# Side-chain changes in a minibinder against a DUF6011 protein

A loop lysine stands at one side of the binding site on the DUF6011 domain-containing protein of Desulfosarcina variabilis, next to strands that mix aromatic and charged side chains. The binder is a helical miniprotein of 77 residues. Every structure and binding effect described here is computed rather than measured.

Target sequence: MLQNPAQFIKAGKAIFTIQNVETGNRFTYKAKKADKDDVWFISVLNGPDNYSNYQYIGCLFGDDFRLTKKSKITRDAPSYKAFAWTWTRLQQNNLPFNVEIHHEGRCGRCGRRLTVPSSIETGYGEECAKIIGG

Starting binder: DEELFRIIEEAENAEAFRRKFRRWLRRNGRRLRRSPELYRRAMRAFFIQHSDEFDIDDDGHEAYEQASDFFARISQE

Backbone model:
Amino acid sequence: MLQNPAQFIKAGKAIFTIQNVETGNRFTYKAKKADKDDVWFISVLNGPDNYSNYQYIGCLFGDDFRLTKKSKITRDAPSYKAFAWTWTRLQQNNLPFNVEIHHEGRCGRCGRRLTVPSSIETGYGEECAKIIGG
Amino acid sequence: DEELFRIIEEAENAEAFRRKFRRWLRRNGRRLRRSPELYRRAMRAFFIQHSDEFDIDDDGHEAYEQASDFFARISQE
């Protein structure tokens, strides 16, 4: 489990899974940061593996999650609701223990595969962990 | 500024917005140039409302870059 999921989601190239361990419901998301702006593009996995077939949901403008006209997922979609609810609870530092957020084996900042135990624990490669941690 | 955001929301498309925005800029261009916050809010609202006119692929990042470039260009007209 990630120590600071909100930071990971905003790290640059995050791939993460939100899971409710009581219901078994889960969705895998990608959050990609814009090159020069405080904006992140959120998409949800709609395919058989963690690297293809993502569907755009919306954007984080700073900490504000919004659907945009390009979004093809509605506010009624379970994947939208899961992310929107989870993000709100993260901003409040109030994520219940039955909702878990996991990385998928790639660095949240640069997207490179994580191979060492310490990096798998943090969700970042060693260089990226230094940049994130300051 | 409610007028700018109304123009963004009510415009049928990005070109219709451009025409109304140009008139708004004649009255308000200095204010927009002096306020990075207003610019950022307006550009974000523009993307929210018109993002589907940019990049035919389902990639929010490319649409954002194209919309951002378009908005920057028309802000200087």

Initially, binder helix 3 lies against target Cys59, Phe61 and the loop from Thr68 to Lys70, while helix 4 covers target Lys32, Ala34, Val39 and Phe41. The loop joining these helices passes target Lys70. All changes are made in the binder, and each mutant is compared with the reference, the best design so far.

## Mutant 1

In the aspartate 58 to tyrosine mutant, the binder's predicted hold on the target is much weaker. The aspartate only grazes target Tyr56, and the tyrosine only grazes target Lys70, so the contacts do not explain the loss.

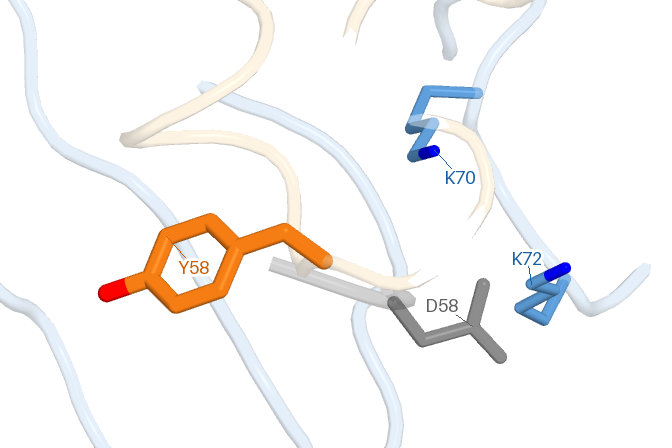
Aspartate 58 (gray) to tyrosine (orange), with target Lys70 and Lys72 in blue. In every panel, a dashed line is a polar contact in that particular model; the text counts only contacts that most of the models share.

## Mutant 2

The modeled complex suggests that serine 51 to histidine greatly loosens binding. In helix 3, Ser51 hydrogen-bonds to target Thr68 and the backbone of Lys69 and Lys70, whereas the mutant cannot be placed reliably. A ring probably cannot fit where the small hydroxyl does.

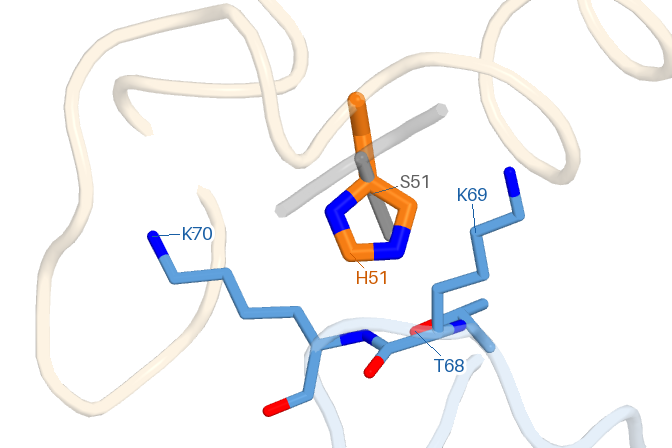
Serine 51 to histidine, with target Thr68, Lys69 and Lys70.

## Mutant 3

Aspartate 57 to serine seems, by prediction, favorable to binding. This loop position goes from brushing target Lys70 to hydrogen-bonding with it through the binder backbone. Neighboring Asp58 now rests against target Gln55 and Tyr56 and bonds to the latter's backbone. Removing a charge may let this acidic loop settle. The mutant becomes the reference.

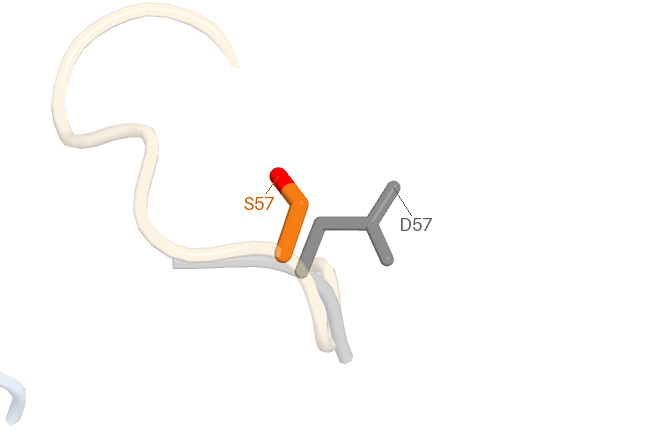
Aspartate 57 to serine, with no target residue near enough to draw.

## Mutant 4

With aspartate 55 to glycine, isoleucine 56 to glutamate and serine 57 to aspartate, the predicted hold is much weaker. Positions 55 and 57 lose their backbone bonds to target Lys70, although Asp57 forms a salt bridge with it. Glu56 meets target Phe41 and Tyr56, and the binder shifts, carrying its Phe47 away from target Cys59 and Thr68.

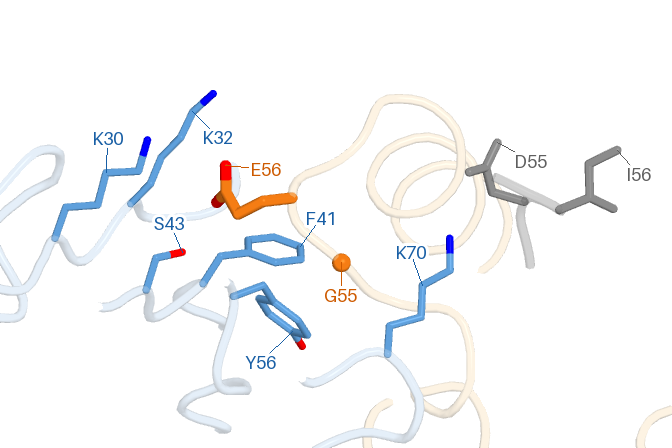
Isoleucine 56 to glutamate and aspartate 55 to glycine, old binder overlaid on the new pose, near target Phe41, Tyr56 and Lys70.

## Mutant 5

Modeling suggests that phenylalanine 47 to tyrosine sharply loosens binding. The helix 3 ring keeps target Thr68 and gains a hydrogen bond to Tyr56, but leaves Cys59; binder Tyr64 also loses target Ala34. Accommodating the hydroxyl may pull the ring from its nonpolar seat.

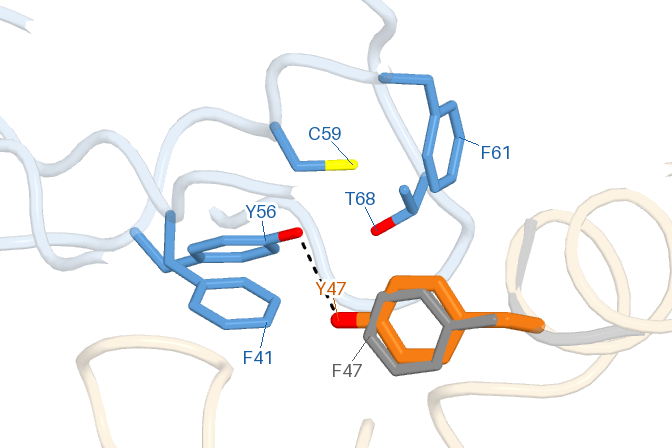
Phenylalanine 47 to tyrosine, with target Tyr56, Cys59 and Thr68.

## Mutant 6

Isoleucine 56 to glutamate alone appears highly unfavorable to modeled binding. Neither loop residue makes much target contact, yet the binder shifts: its Arg44 loses the target Asp38 backbone, and its Phe47 moves to target Asp37, Val39 and Phe61. This change therefore suffices for the rearrangement seen in mutant 4, perhaps because isoleucine supports the loop's shape.

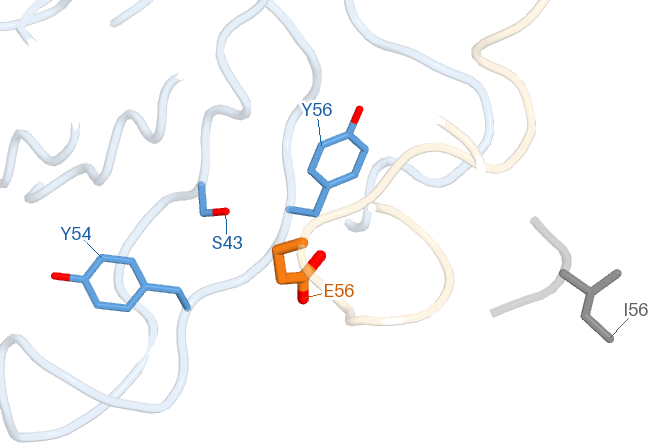
Isoleucine 56 to glutamate, old binder overlaid on the new pose, with target Ser43, Tyr54 and Tyr56.

## Mutant 7

With serine 57 to aspartate, glycine 60 to alanine and histidine 61 to glutamate, the computed hold is far weaker. In helix 4, Ala60 reaches target Tyr56, while Glu61 pairs with target Lys32 but loses Ala34 and approaches the like-charged Asp35. The binder loop trades backbone bonds to target Lys70 for salt bridges, which apparently do not make up for the losses.

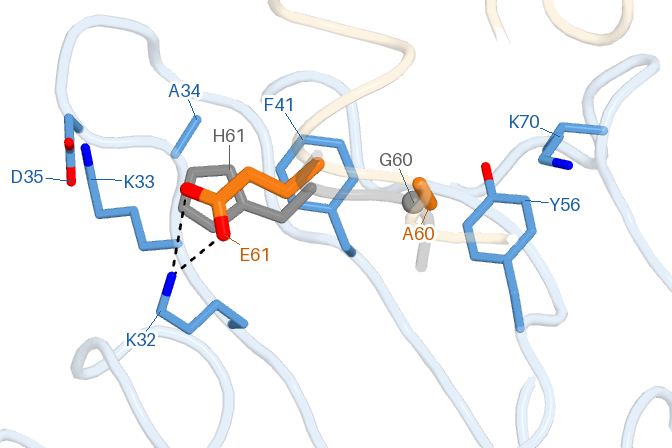
Histidine 61 to glutamate and glycine 60 to alanine, with target Lys32, Asp35 and Tyr56.

## Mutant 8

The model indicates that aspartate 59 to tryptophan greatly loosens binding. The loop aspartate only skims target Lys70, yet the mutant has no dependable placement. Lost contacts cannot explain this; the bulky ring may distort the loop.

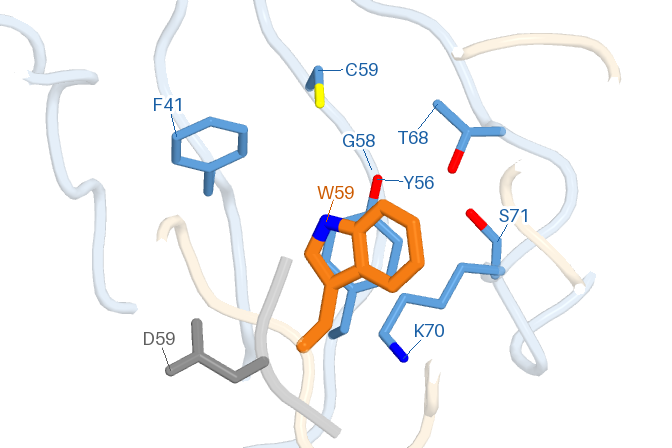
Aspartate 59 to tryptophan, overlaid on the earlier pose, with target Phe41, Tyr56 and Lys70.

## Mutant 9

Phenylalanine 54 to arginine seems strongly unfavorable to predicted binding. Phe54 merely brushes target Lys70, and arginine finds no lasting partner. However, binder Ser51 loses its bonds to target Thr68 and Lys69, and binder Phe47 loses target Cys59, suggesting that this loop ring helps position helix 3.

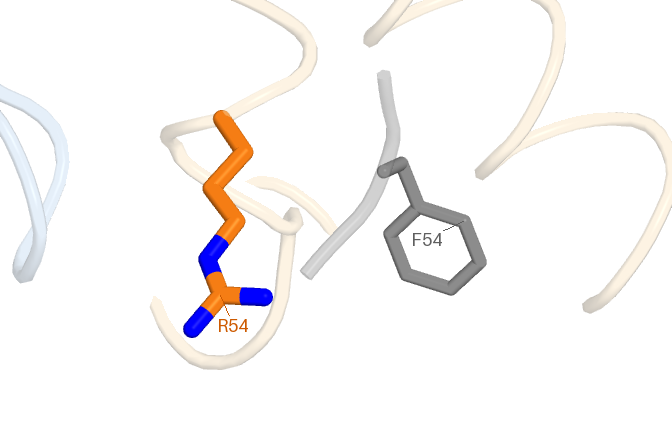
Phenylalanine 54 to arginine, old binder overlaid on the new pose, with no target residue in drawing range.

## Mutant 10

In the aspartate 59 to glutamine mutant, the predicted hold is much weaker. The longer side chain grazes target Ser43 and Tyr54 instead of Lys70. Binder Phe47, Asp52 and Asp58 lose packing against target Cys59, Lys70 and Gln55, respectively, so the harm is probably indirect.

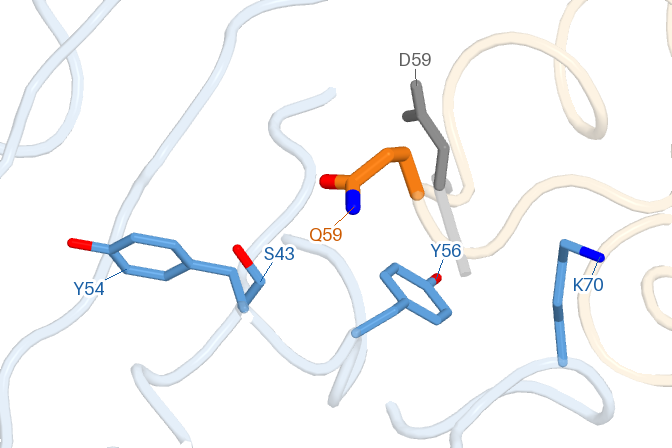
Aspartate 59 to glutamine, with target Ser43, Tyr54 and Lys70.

## Mutant 11

Modeling suggests that isoleucine 48 to asparagine severely loosens binding. Ile48 in helix 3 covers target Phe61 and shares a backbone hydrogen bond with target Lys69. The mutant's position is uncertain, plausibly because a polar amide is a poor partner for that aromatic surface.

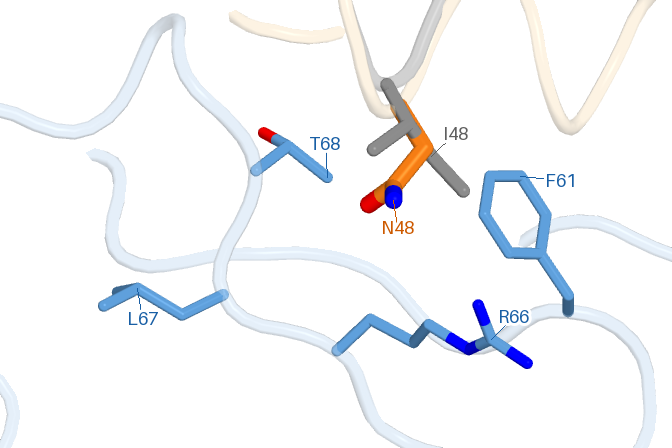
Isoleucine 48 to asparagine, with target Phe61, Arg66 and Thr68.

## Mutant 12

Together, isoleucine 7 to leucine, glutamine 49 to asparagine and isoleucine 56 to glutamate appear very unfavorable to computed binding. Ile7 in helix 1 has no stable target contact, and the others lightly touch target Lys69 and Lys70. No reliable complex emerges. Glu56, already damaging alone, is the likeliest cause.

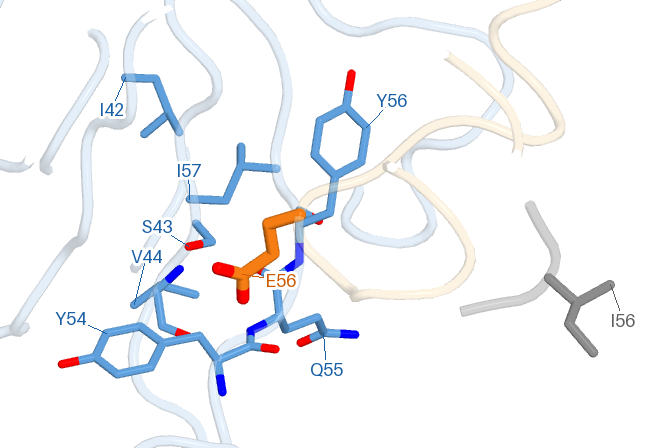
Isoleucine 56 to glutamate, overlaid on the earlier pose, with target Ser43, Tyr54 and Tyr56.

## Mutant 13

With serine 51 to alanine, isoleucine 56 to leucine and aspartate 59 to serine, the predicted hold is far weaker. Ala51 touches target Lys70 but lacks serine's hydrogen bonds, and the new loop residues add little contact. The missing hydroxyl is a plausible cause, though not isolated here.

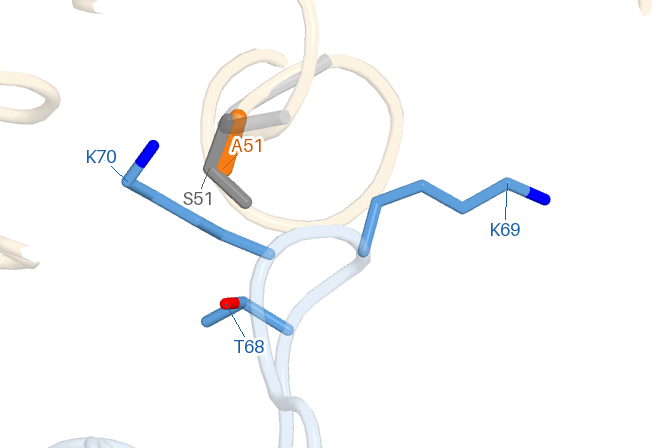
Serine 51 to alanine, with target Thr68, Lys69 and Lys70.

## Mutant 14

The model suggests that tyrosine 64 to glutamine greatly loosens binding. From helix 4, Tyr64 lies across target Ala34, Asp37, Val39 and Phe41 and hydrogen-bonds to Asp37. The mutant has no well-defined placement, presumably because glutamine offers polarity without a broad packing surface.

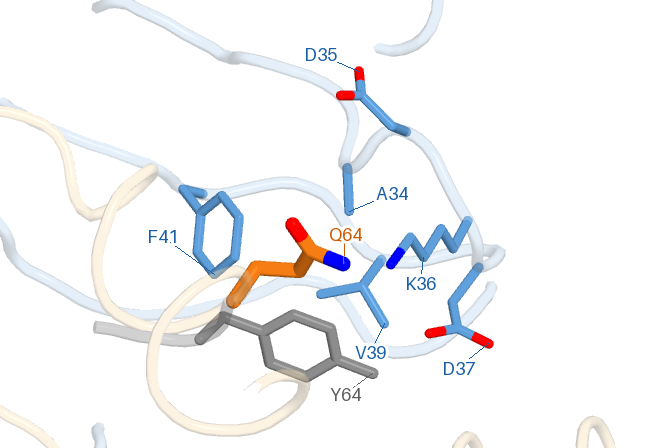
Tyrosine 64 to glutamine, with target Ala34, Asp37, Val39 and Phe41.

## Mutant 15

Combining phenylalanine 47 to isoleucine, aspartate 58 to histidine and glycine 60 to leucine seems highly unfavorable to predicted binding. The changes replace the ring on target Cys59 and the aspartate bonded to target Tyr56, and add bulk near target Phe41. The resulting complex is too uncertain to apportion blame.

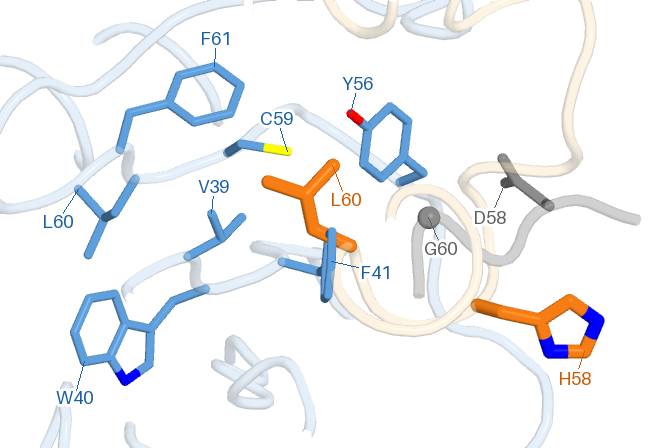
Aspartate 58 to histidine and glycine 60 to leucine, overlaid on the earlier pose, with target Phe41, Tyr56 and Cys59.

## Mutant 16

With arginine 44 to histidine, serine 57 to glycine and histidine 61 to phenylalanine, the computed hold is weaker. Binder His44 bonds to target Asp37 instead of the Asp38 backbone. The new phenylalanine preserves packing but cannot hydrogen-bond to target Lys32. The loop contacts gained in mutant 3 disappear, possibly because glycine adds flexibility.

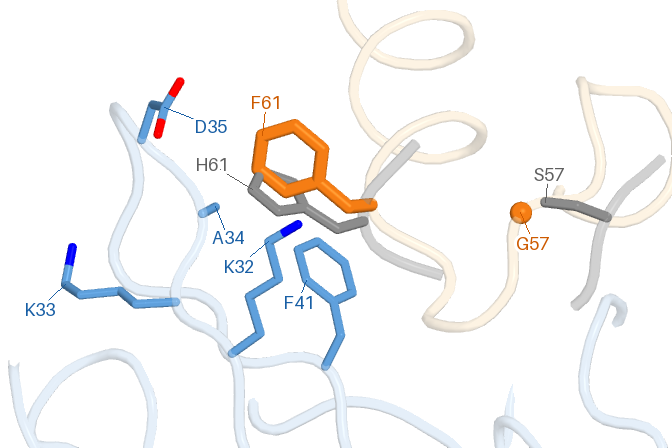
Histidine 61 to phenylalanine and serine 57 to glycine, with target Lys32, Ala34 and Phe41.

## Mutant 17

The modeled complex suggests that arginine 44 to lysine, glutamine 49 to glutamate and aspartate 59 to asparagine together tighten binding. In helix 3, Lys44 stays on target Phe61 and exchanges the Asp38 backbone bond for a salt bridge with target Asp64, despite the nearby positive Arg66. Binder positions 49 and 59 still only skim target Lys69 and Lys70. Binder Ile48 gains target Arg66, and the binder's Phe54 backbone bonds to target Lys70. No single change can be credited, and all three enter the reference.

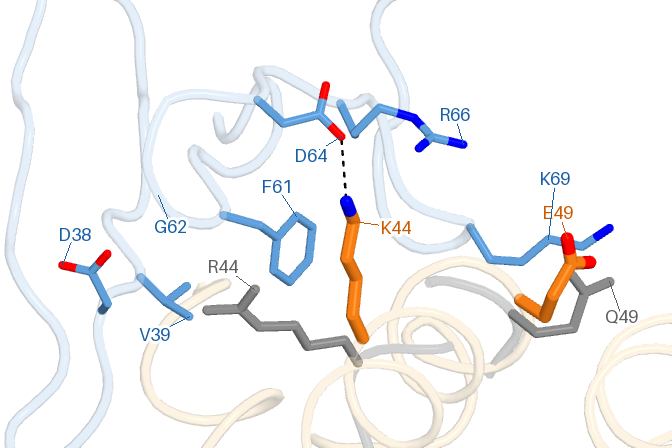
Arginine 44 to lysine and glutamine 49 to glutamate, with target Phe61, Asp64, Arg66 and Lys69.

## Mutant 18

Tyrosine 64 to valine, placed in the new reference, appears strongly unfavorable to predicted binding. The binder cannot be docked with confidence. Valine is hydrophobic but probably too short to span target Ala34, Val39 and Phe41, and it has no hydroxyl for target Asp37.

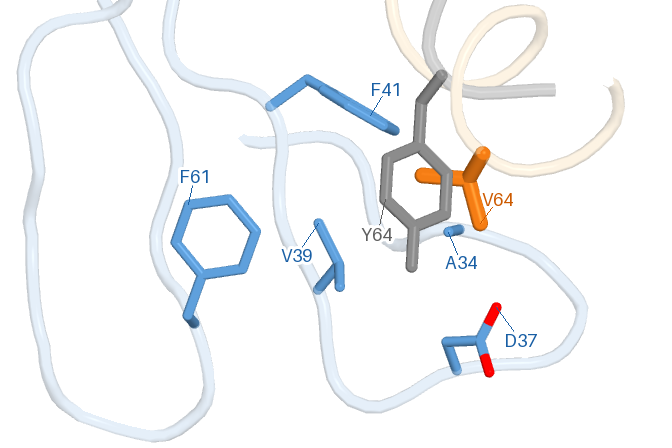
Tyrosine 64 to valine, with target Ala34, Asp37, Val39 and Phe41.

## Mutant 19

With lysine 44 to leucine, phenylalanine 47 to tryptophan and aspartate 52 to serine, the predicted hold is much weaker. Helix 3 loses its charged partner for target Asp64, carries a larger ring where it met target Cys59, and has a shorter residue where it met target Lys69. No trustworthy pose results, and the effects cannot be separated.

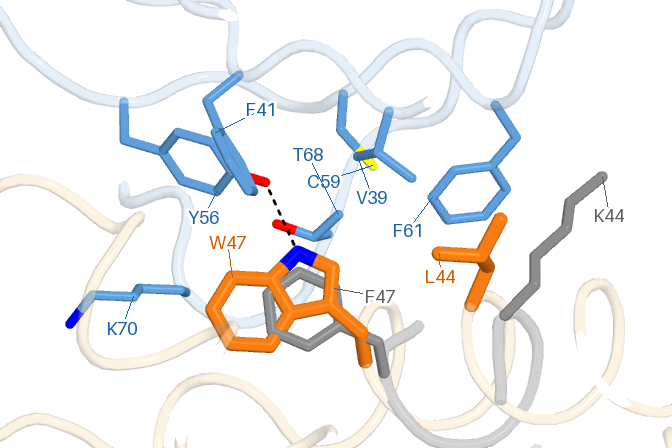
Phenylalanine 47 to tryptophan and lysine 44 to leucine, with target Cys59, Phe61 and Thr68.

## What the predictions favor

The best design is mutant 17, predicted to bind far better than the start. It carries aspartate 57 to serine, arginine 44 to lysine, glutamine 49 to glutamate and aspartate 59 to asparagine.

Final binder: DEELFRIIEEAENAEAFRRKFRRWLRRNGRRLRRSPELYRRAMKAFFIEHSDEFDISDNGHEAYEQASDFFARISQE

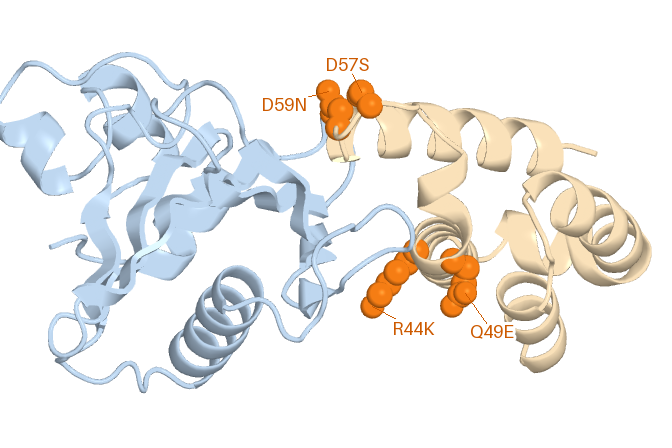
The final complex, with the target pale blue, the binder pale orange and side chains that differ from the start as orange spheres.

On binder helix 3, the predictions favor phenylalanine at 47 against target Cys59 and Thr68, a hydrophobic isoleucine at 48 on target Phe61, and a small hydroxyl at 51 for the target's Thr68 to Lys70 loop. Lysine at 44 appears to suit target Asp64, though it is never tested alone. On helix 4, they favor tyrosine at 64 and, less certainly, histidine at 61, both rings that combine packing with hydrogen bonding.

The connecting loop fares best when its backbone at 54, 55 and 57 engages target Lys70 and its Asp58 meets target Tyr56. The favored loop has serine at 57, aspartate or asparagine at 59, and hydrophobic Phe54 and Ile56, although these two side chains make little target contact. The predictions argue against charge at 54 or 56, extra bulk at 47, 51 or 59, and new polar contacts gained at the expense of existing packing and backbone bonds.